# Nanobody mutations against a bacterial GRAM domain-containing protein

The target is a GRAM domain-containing protein from bacteria, and the sequence here may be just one domain of it. The binder is a 114-residue nanobody.

Target sequence: MAKSILYHLFGFGKIPKRYRSDIEKEGVIFQDEGLAIVLRYRNFRAPNAYYGRKISLIVGSVVLTKNRFACYRGNIIPPVFEVPVEHKAFKAFDFSIDDKARLRVVIDAPAFQEGWKGTIDCRIPSENARKFLRFLTIAKP

Starting nanobody: DVQLQESGGGLVQAGGSLRLSCAASGSLSSFFLVGWWRQAPGKEREFVARINSDGVILLADSVKGRFTISIDSAENTLALQMNRLKPEDTAVYYCFALFRDEYWGQGTQVTVSS

Predicted complex (target, then binder):
Amino acid sequence: MAKSILYHLFGFGKIPKRYRSDIEKEGVIFQDEGLAIVLRYRNFRAPNAYYGRKISLIVGSVVLTKNRFACYRGNIIPPVFEVPVEHKAFKAFDFSIDDKARLRVVIDAPAFQEGWKGTIDCRIPSENARKFLRFLTIAKP
Amino acid sequence: DVQLQESGGGLVQAGGSLRLSCAASGSLSSFFLVGWWRQAPGKEREFVARINSDGVILLADSVKGRFTISIDSAENTLALQMNRLKPEDTAVYYCFALFRDEYWGQGTQVTVSS
């Protein structure tokens, strides 16, 4: 199965209970839940997955702590993404605001995992998207 | 509410050194990031150095090998040691901290003469 990118979330898009204690201990910088997140794949290739162009809608959550940046799809494993903030993969993310005022997170698949191809474009409709963008930009020098 | 106050700026000749300090009203170890940015006249504010809550340091390429960032936990101060200063290091230097909000000091002027 393709890694952390599953199409559908069957919950209310809360941060999964299994992570909540660790996330609180890490120190939450920002979070948001119950988000209708759009995932756009382009020329995406990973082991056991190929998407020339695919769009998925999930209900999920986003969190930045002192230690991680993550996007969860309710209780469904694996998450959309989950990276340590000091890891190379976090530096490879591209952050912006789109034309619908959503937080846009673009993942260049090769920079995230060697041997993968294409991109994953996440549109995260938090009302605090601009604040989140500024914090993510500062966190990623 | 956190307040940041810079000190240690001044005029120095090229090749010289300065040490900037930033005093904070809240514990520096409680932030996600603490660091230094600078702004030269007519230019955008640019990143200089930061240290995260795990003690991991990042320096801008233009200052690597010349600048050192540190936290004095006992005095709750953030320091920037600037060595081998160049005229292009001339700027207002701002202390910066980030957790749930961003906090900036008022800035301290560093001027490096030829």
């Amino acid at each position: 199965m393709a890694k952390s990118i599953l199409y559908h979330l069957f919950g209310f898009g809360k941060i999964p209970k299994r992570y909540r204690s660790d996330i609180e201990k890490e120190g939450v910088i920002f979070q948001d839940e119950g988000l209708a997140i759009v995932l756009r794949y382009r020329n995406f290739r990973a082991p056991n997955a190929y998407y020339g162009r695919k769009i998925s809608l999930i209900v999920g959550s986003v969190v930045l702590t002192k230690n991680r940046f993550a996007c969860y799809r309710g209780n469904i494993i694996p998450p959309v993404f989950e990276v340590p903030v000091e890891h190379k993969a976090f530096k490879a993310f591209d952050f912006s605001i789109d034309d619908k005022a959503r937080l846009r997170v673009v993942i260049d698949a090769p920079a995230f995992q060697e041997g993968w191809k294409g991109t994953i474009d996440c549109r995260i409709p938090s009302e605090n998207a601009r604040k989140f963008l500024r914090f993510l930009t500062i966190a990623k020098p | 509410d956190v307040q940041l106050q810079e000190s240690g700026g001044g005029l120095v000749q090229a090749g010289g050194s300065l040490r900037l300090s930033c005093a904070a009203s809240g514990s520096l170890s409680s932030f996600f990031l603490v660091g230094w940015w600078r702004q030269a006249p007519g230019k955008e504010r640019e990143f200089v150095a930061r240290i995260n809550s795990d003690g991991v340091i990042l320096l801008a390429d233009s200052v690597k090998g010349r600048f050192t960032i540190s936290i004095d936990s006992a005095e709750n101060t953030l320091a920037l040691q600037m060595n081998r200063l160049k005229p292009e290091d001339t700027a207002v230097y701002y202390c910066f901290a980030l957790f749930r909000d961003e906090y900036w000091g008022q800035g301290t002027q560093v001027t490096v003469s030829s």

The site on the target combines a helix face (Lys131, Arg134, Phe135, Ile138, Ala139), strand residues Ile29 and Thr65, and loop residues Gly27, Val28, Lys66, Val85, Glu86, Lys140 and Pro141. Numbering runs sequentially along each chain, and residues belong to the nanobody unless marked as the target's.

All structures and binding outcomes here are computed, not measured. Each variant is built on the best design so far, called the baseline, and compared with it.

## Leucine 58 to phenylalanine

Does changing leucine 58 to phenylalanine weaken or strengthen binding?

It weakens predicted binding. Leu58, in CDR2, rests against the target's Pro141. The variant has no reliable modelled pose, so its contacts are unknown, though the larger ring may fit this spot poorly.

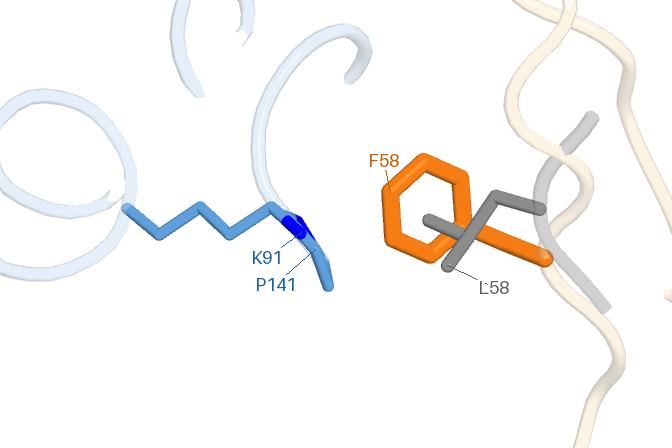
Leucine 58 to phenylalanine near target Lys91 and Pro141, with the old side chain gray, the new one orange and target residues blue. Here and below, any dashes link polar atoms that lie close in one sampled model; the discussion ignores those that don't recur across predictions.

## Phenylalanine 31 to tyrosine

Is the phenylalanine 31 to tyrosine variant worse at binding than the baseline?

Yes, it is predicted to be worse. Phe31, in CDR1, only grazes the target's Lys66, and the variant cannot be placed with confidence. The contacts do not explain why an added hydroxyl matters here.

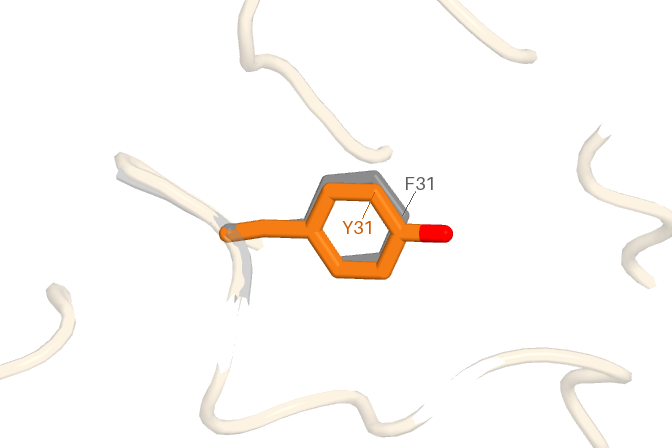
Phenylalanine 31 to tyrosine, with no target residue close enough to draw.

## Serine 30 to arginine, leucine 58 to isoleucine

Is binding preserved when serine 30 becomes arginine and leucine 58 becomes isoleucine?

No, predicted binding is greatly reduced. In the baseline, the backbone of Ser30 in CDR1 hydrogen bonds to the target's Lys66, and Leu58 meets the target's Pro141. No dependable pose emerges for the variant. A positive charge near that lysine or altered branching against the proline could be responsible.

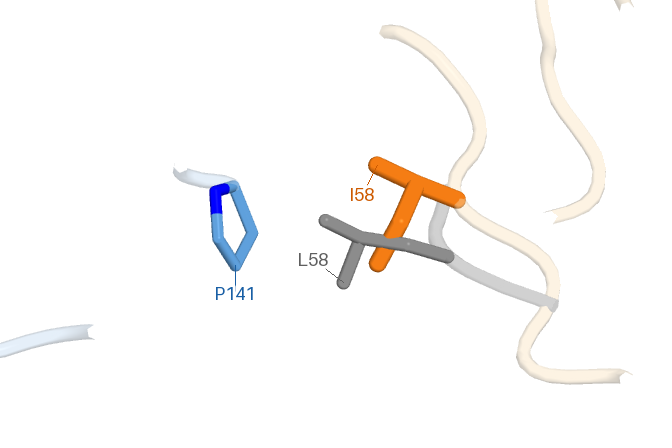
Leucine 58 to isoleucine beside target Pro141.

## Arginine 50 to lysine, aspartate 54 to serine

Suppose arginine 50 becomes lysine and aspartate 54 becomes serine. Is binding predicted to drop?

No, it is predicted to rise, and both CDR2 mutations enter the baseline. Arg50 hydrogen bonds to the target backbone at Ala139, whereas Lys50 reaches it at Ile138 and Lys140. Position 54 trades a faint touch on target Asn67 for one on target Glu86. Framework Trp37 also gains packing on target Ile138, and Glu102 on target Phe135.

Lysine may suit the backbone at the helix end, and serine removes a negative charge near an acidic residue, but this variant cannot separate their effects.

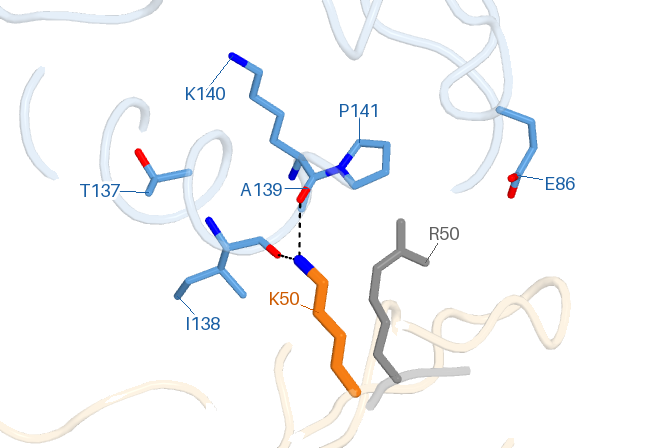
Arginine 50 to lysine near target Ile138, Ala139, Lys140 and Pro141.

## Asparagine 52 to tyrosine

What is the best estimate for asparagine 52 to tyrosine: does it strengthen, weaken or preserve binding?

It strengthens binding, by this estimate, and Tyr52 is kept. This CDR2 position exchanges a hydrogen bond to the target's Glu86 for one to the backbone of the target's Ala139. The longer, rigid side chain may anchor the loop better, even though Glu102 loses its packing on target Phe135.

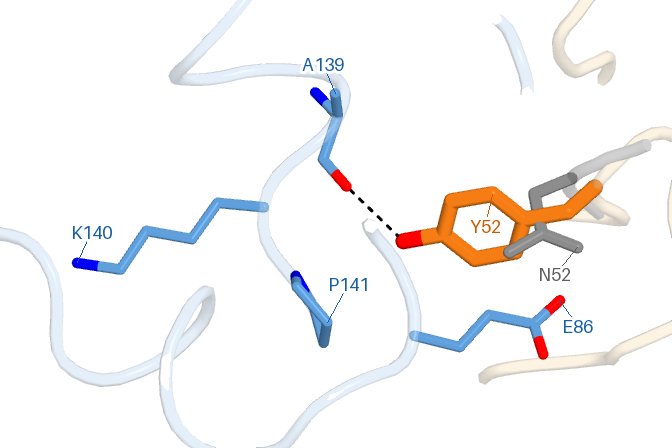
Asparagine 52 to tyrosine near target Glu86 and Ala139.

## Leucine 98 to methionine

Does leucine 98 to methionine weaken or strengthen binding?

Neither; predicted binding is about steady, and the baseline keeps leucine. Both side chains lie against the target's Phe135 and Ile138, suggesting that this CDR3 position accepts either medium-sized hydrophobic shape.

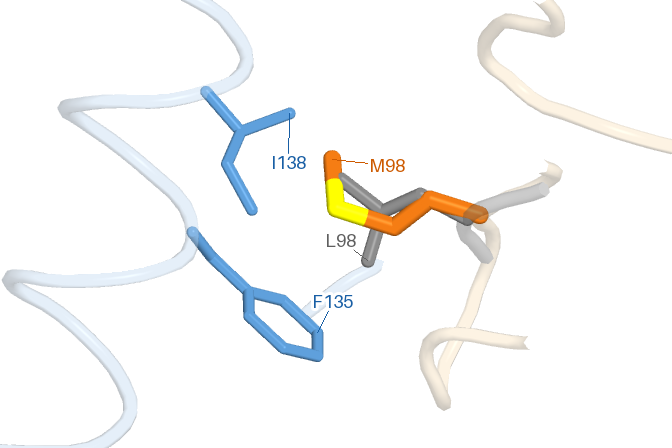
Leucine 98 to methionine beside target Phe135 and Ile138.

## Serine 53 to glutamate

Does the serine 53 to glutamate variant bind worse than the baseline?

Yes, far worse in the prediction. Ser53, in CDR2, just brushes the target's Lys66, while Glu53 packs against it and forms a salt bridge. These contacts look favorable and do not explain the loss. Removing water from the new charge may cost more than the pairing returns.

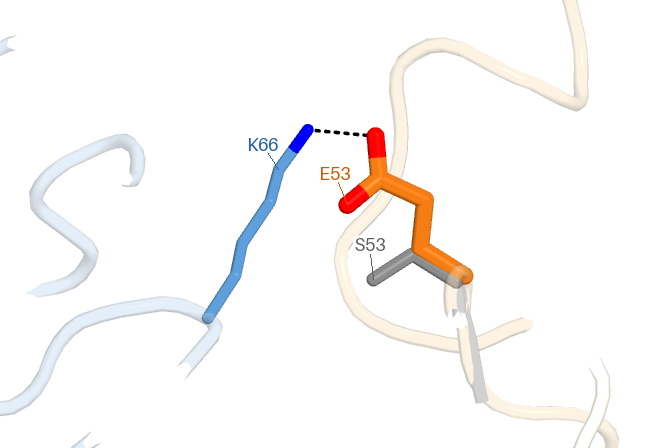
Serine 53 to glutamate beside target Lys66.

## Phenylalanine 99 to leucine, glutamate 102 to aspartate

Is binding preserved with phenylalanine 99 changed to leucine and glutamate 102 to aspartate?

No, computed binding falls steeply. Phe99, in CDR3, covers the target's Gly27, Val28, Ile29 and Lys66, whereas Leu99 only skims that area. Asp102 keeps the salt bridge to target Arg134 but packs on target Phe135 instead of that arginine. Arg100 also loses its hydrogen bond to the backbone of target Val28. Losing the broad ring is a plausible cause, though neither mutation is tested alone.

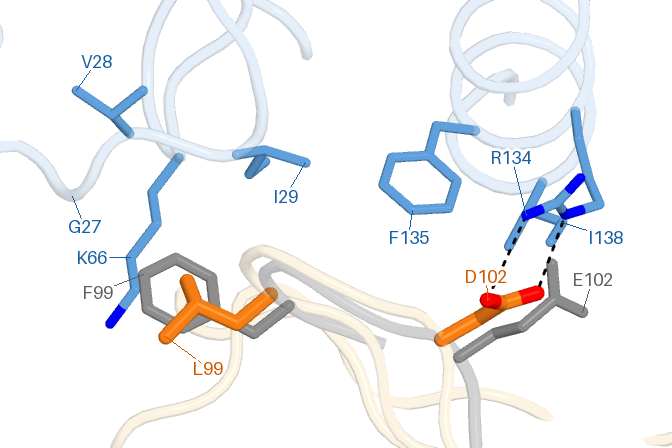
Phenylalanine 99 to leucine and glutamate 102 to aspartate near target Val28, Ile29, Lys66, Arg134 and Phe135.

## Lysine 50 to tryptophan

If lysine 50 becomes tryptophan, is binding predicted to drop?

Yes, it is predicted to drop sharply. Lys50 bonds to the target backbone at Ile138 and Lys140, and the variant has no trustworthy pose. A bulky, uncharged ring probably cannot reproduce the bonding of lysine's slender amine tip.

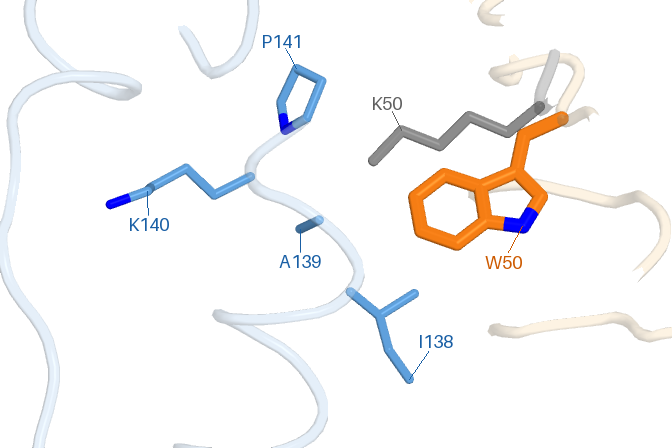
Lysine 50 to tryptophan near target Ile138, Ala139, Lys140 and Pro141.

## Phenylalanine 32 to serine

Would phenylalanine 32 to serine be expected to strengthen, weaken or preserve binding?

It weakens binding, by this estimate. Phe32, in CDR1, nestles against the target's Ile29, Lys66 and Ala139. Ser32 instead hydrogen bonds to the backbone of that lysine and touches target Phe135.

Its neighbors rearrange too. The backbone bond to target Lys66 passes from Ser30 to Ser29, Leu33 shifts from target Ile138 to Ala139, Phe99 leaves target Val28, and Tyr52 meets target Glu86. The new contacts apparently cannot replace the ring's hydrophobic packing.

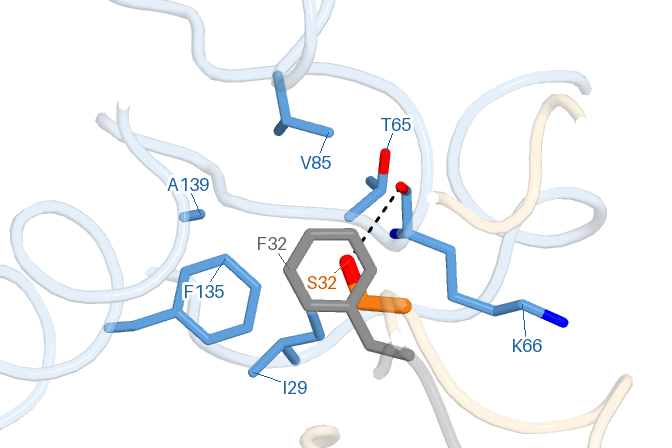
Phenylalanine 32 to serine near target Ile29, Lys66, Phe135 and Ala139.

## Arginine 100 to tyrosine

Does arginine 100 to tyrosine weaken or strengthen binding?

It greatly weakens predicted binding. Arg100, in CDR3, hydrogen bonds to the backbone of target Val28, while its own backbone bonds to target Lys131. The variant's pose is uncertain, but tyrosine may lack the reach and bonding geometry to link these parts of the site.

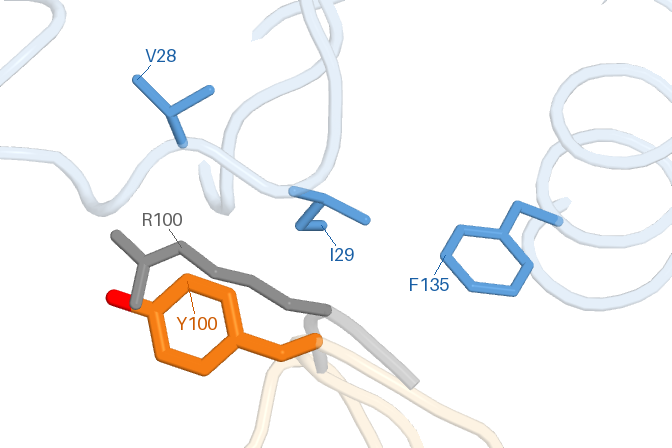
Arginine 100 to tyrosine near target Val28, Ile29 and Phe135.

## Valine 56 to asparagine

Is the valine 56 to asparagine variant a worse binder than the baseline?

No, it is predicted to be better, and it becomes the baseline. Val56, in CDR2, only packs against the target's Glu86. Asn56 keeps that contact and adds a hydrogen bond, which likely suits a carboxylate better. Tyr52 also settles against that glutamate, and Phe32 against target Val85.

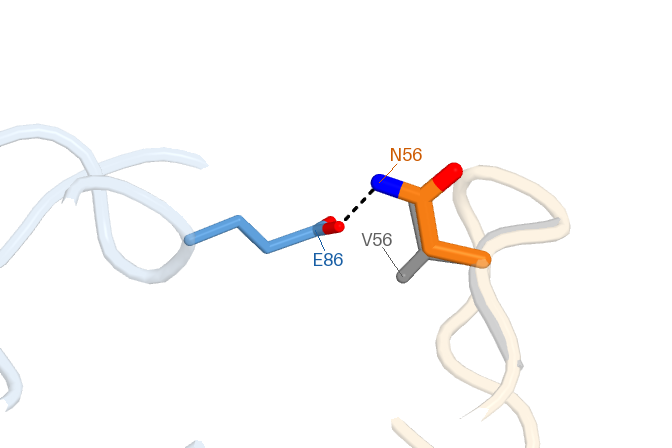
Valine 56 to asparagine beside target Glu86.

## Asparagine 56 to aspartate

Is binding preserved in the asparagine 56 to aspartate variant?

No, predicted binding is reduced. Aspartate has nearly the same shape, but replaces the hydrogen bond to target Glu86 with a nearby negative charge that probably repels it. The packing of Tyr52 on that glutamate and of Phe32 on target Val85 disappears as well.

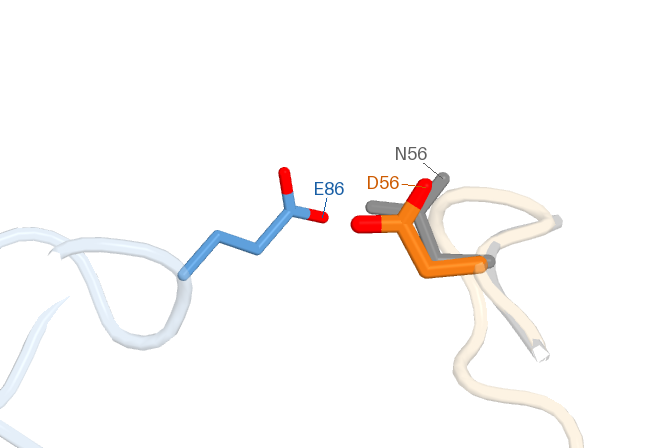
Asparagine 56 to aspartate beside target Glu86.

## Lysine 50 to arginine

Suppose lysine 50 reverts to arginine. Is binding predicted to drop?

Yes, it is predicted to drop a long way. Arg50 keeps the bond to the target backbone at Ile138 but not at Lys140. Trp37 comes away from target Ile138, and Tyr52 from target Glu86. Since the charge is unchanged, lysine's smaller tip seems to be what fits in this baseline.

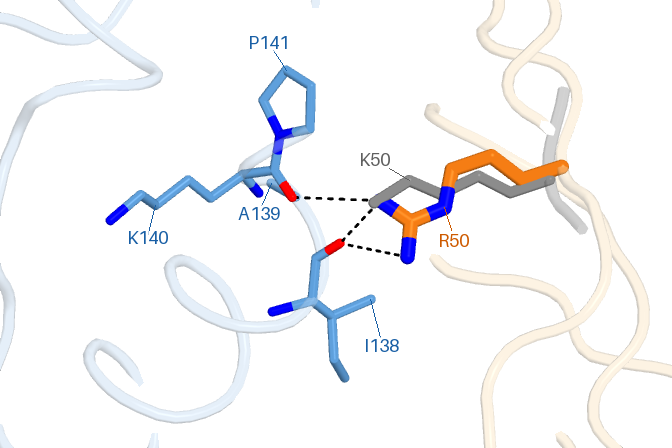
Lysine 50 to arginine near target Ile138 and Lys140.

## Serine 54 to leucine, asparagine 56 to glutamine

What is the best estimate for serine 54 to leucine with asparagine 56 to glutamine: stronger, weaker or preserved binding?

Weaker, by this estimate. In the current baseline, Ser54 and Asn56 both hydrogen bond to the target's Glu86. Leu54 can only pack against it and target Asn67, while the longer Gln56 hardly makes contact. Tyr52 also loses its packing on the glutamate. The missing hydrogen bonds probably matter, but each mutation's share is unknown.

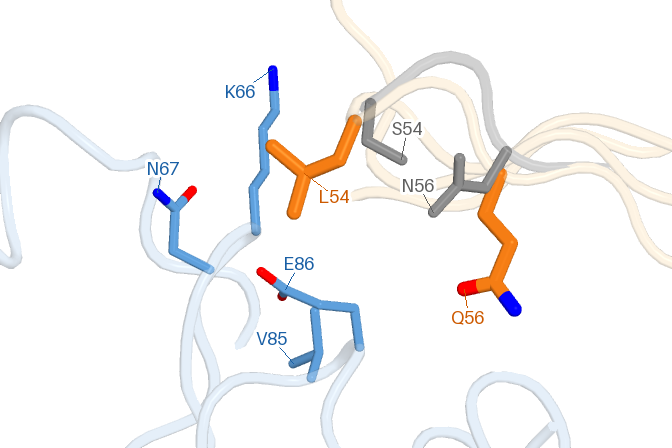
Serine 54 to leucine and asparagine 56 to glutamine near target Asn67 and Glu86.

## Phenylalanine 32 to tyrosine

Does phenylalanine 32 to tyrosine weaken or strengthen binding?

It weakens predicted binding severely. Both rings contact the target's Ile29, Lys66, Val85 and Ala139, and only the packing of Tyr52 on target Glu86 is lost. That hardly explains so large a drop. The hydroxyl may be poorly accommodated in a largely hydrophobic spot, consistent with serine also faring worse here.

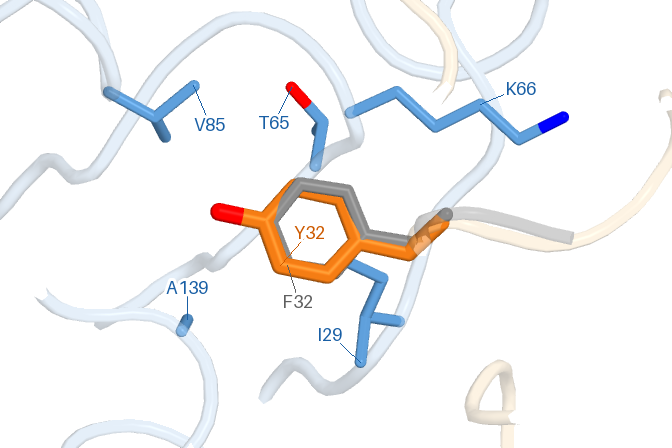
Phenylalanine 32 to tyrosine near target Ile29, Lys66, Val85 and Ala139.

## What the target wants from a binder

The best design carries arginine 50 to lysine, asparagine 52 to tyrosine, aspartate 54 to serine and valine 56 to asparagine. It is predicted to bind far better than the starting nanobody, with moderate confidence in the modelled interface.

Final nanobody: DVQLQESGGGLVQAGGSLRLSCAASGSLSSFFLVGWWRQAPGKEREFVAKIYSSGNILLADSVKGRFTISIDSAENTLALQMNRLKPEDTAVYYCFALFRDEYWGQGTQVTVSS

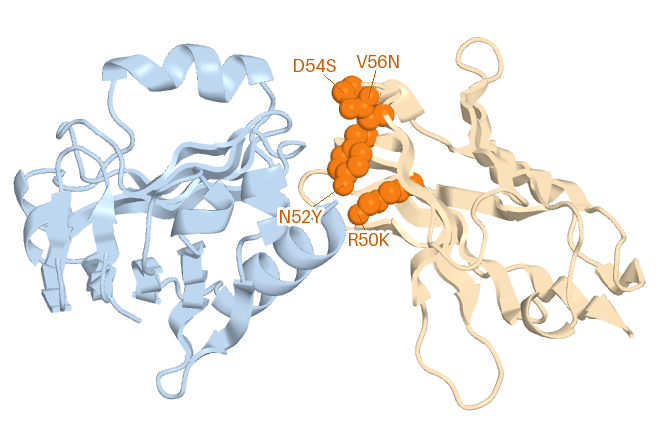
The final complex, with the target pale blue, the nanobody pale orange and side chains that differ from the start as orange spheres.

The predictions favor hydrophobic cover from CDR1 and CDR3. Phenylalanines at 32 and 99 sit around target Ile29 and Lys66, and leucine or methionine at 98 meets target Phe135 and Ile138. Arg100 holds the backbone of target Val28. Leu33, Trp37 and Phe96 also contact target Ile138, and Asp101 and Glu102 pair with target Lys131 and Arg134, though none of these is tested alone.

In CDR2, they favor precisely sized hydrogen bond donors: lysine at 50 and tyrosine at 52 for the target backbone from Ile138 to Lys140, and short, neutral side chains at 54 and 56 for target Glu86. Leucine remains preferred at 58, against target Pro141.

They disfavor bulkier residues at 50, a negative charge at 53 or 56, phenylalanine at 58, serine at 32, and tyrosine at 31, 32 or 100. On this surface, neither a new salt bridge nor a conservative substitution guarantees that predicted binding will hold.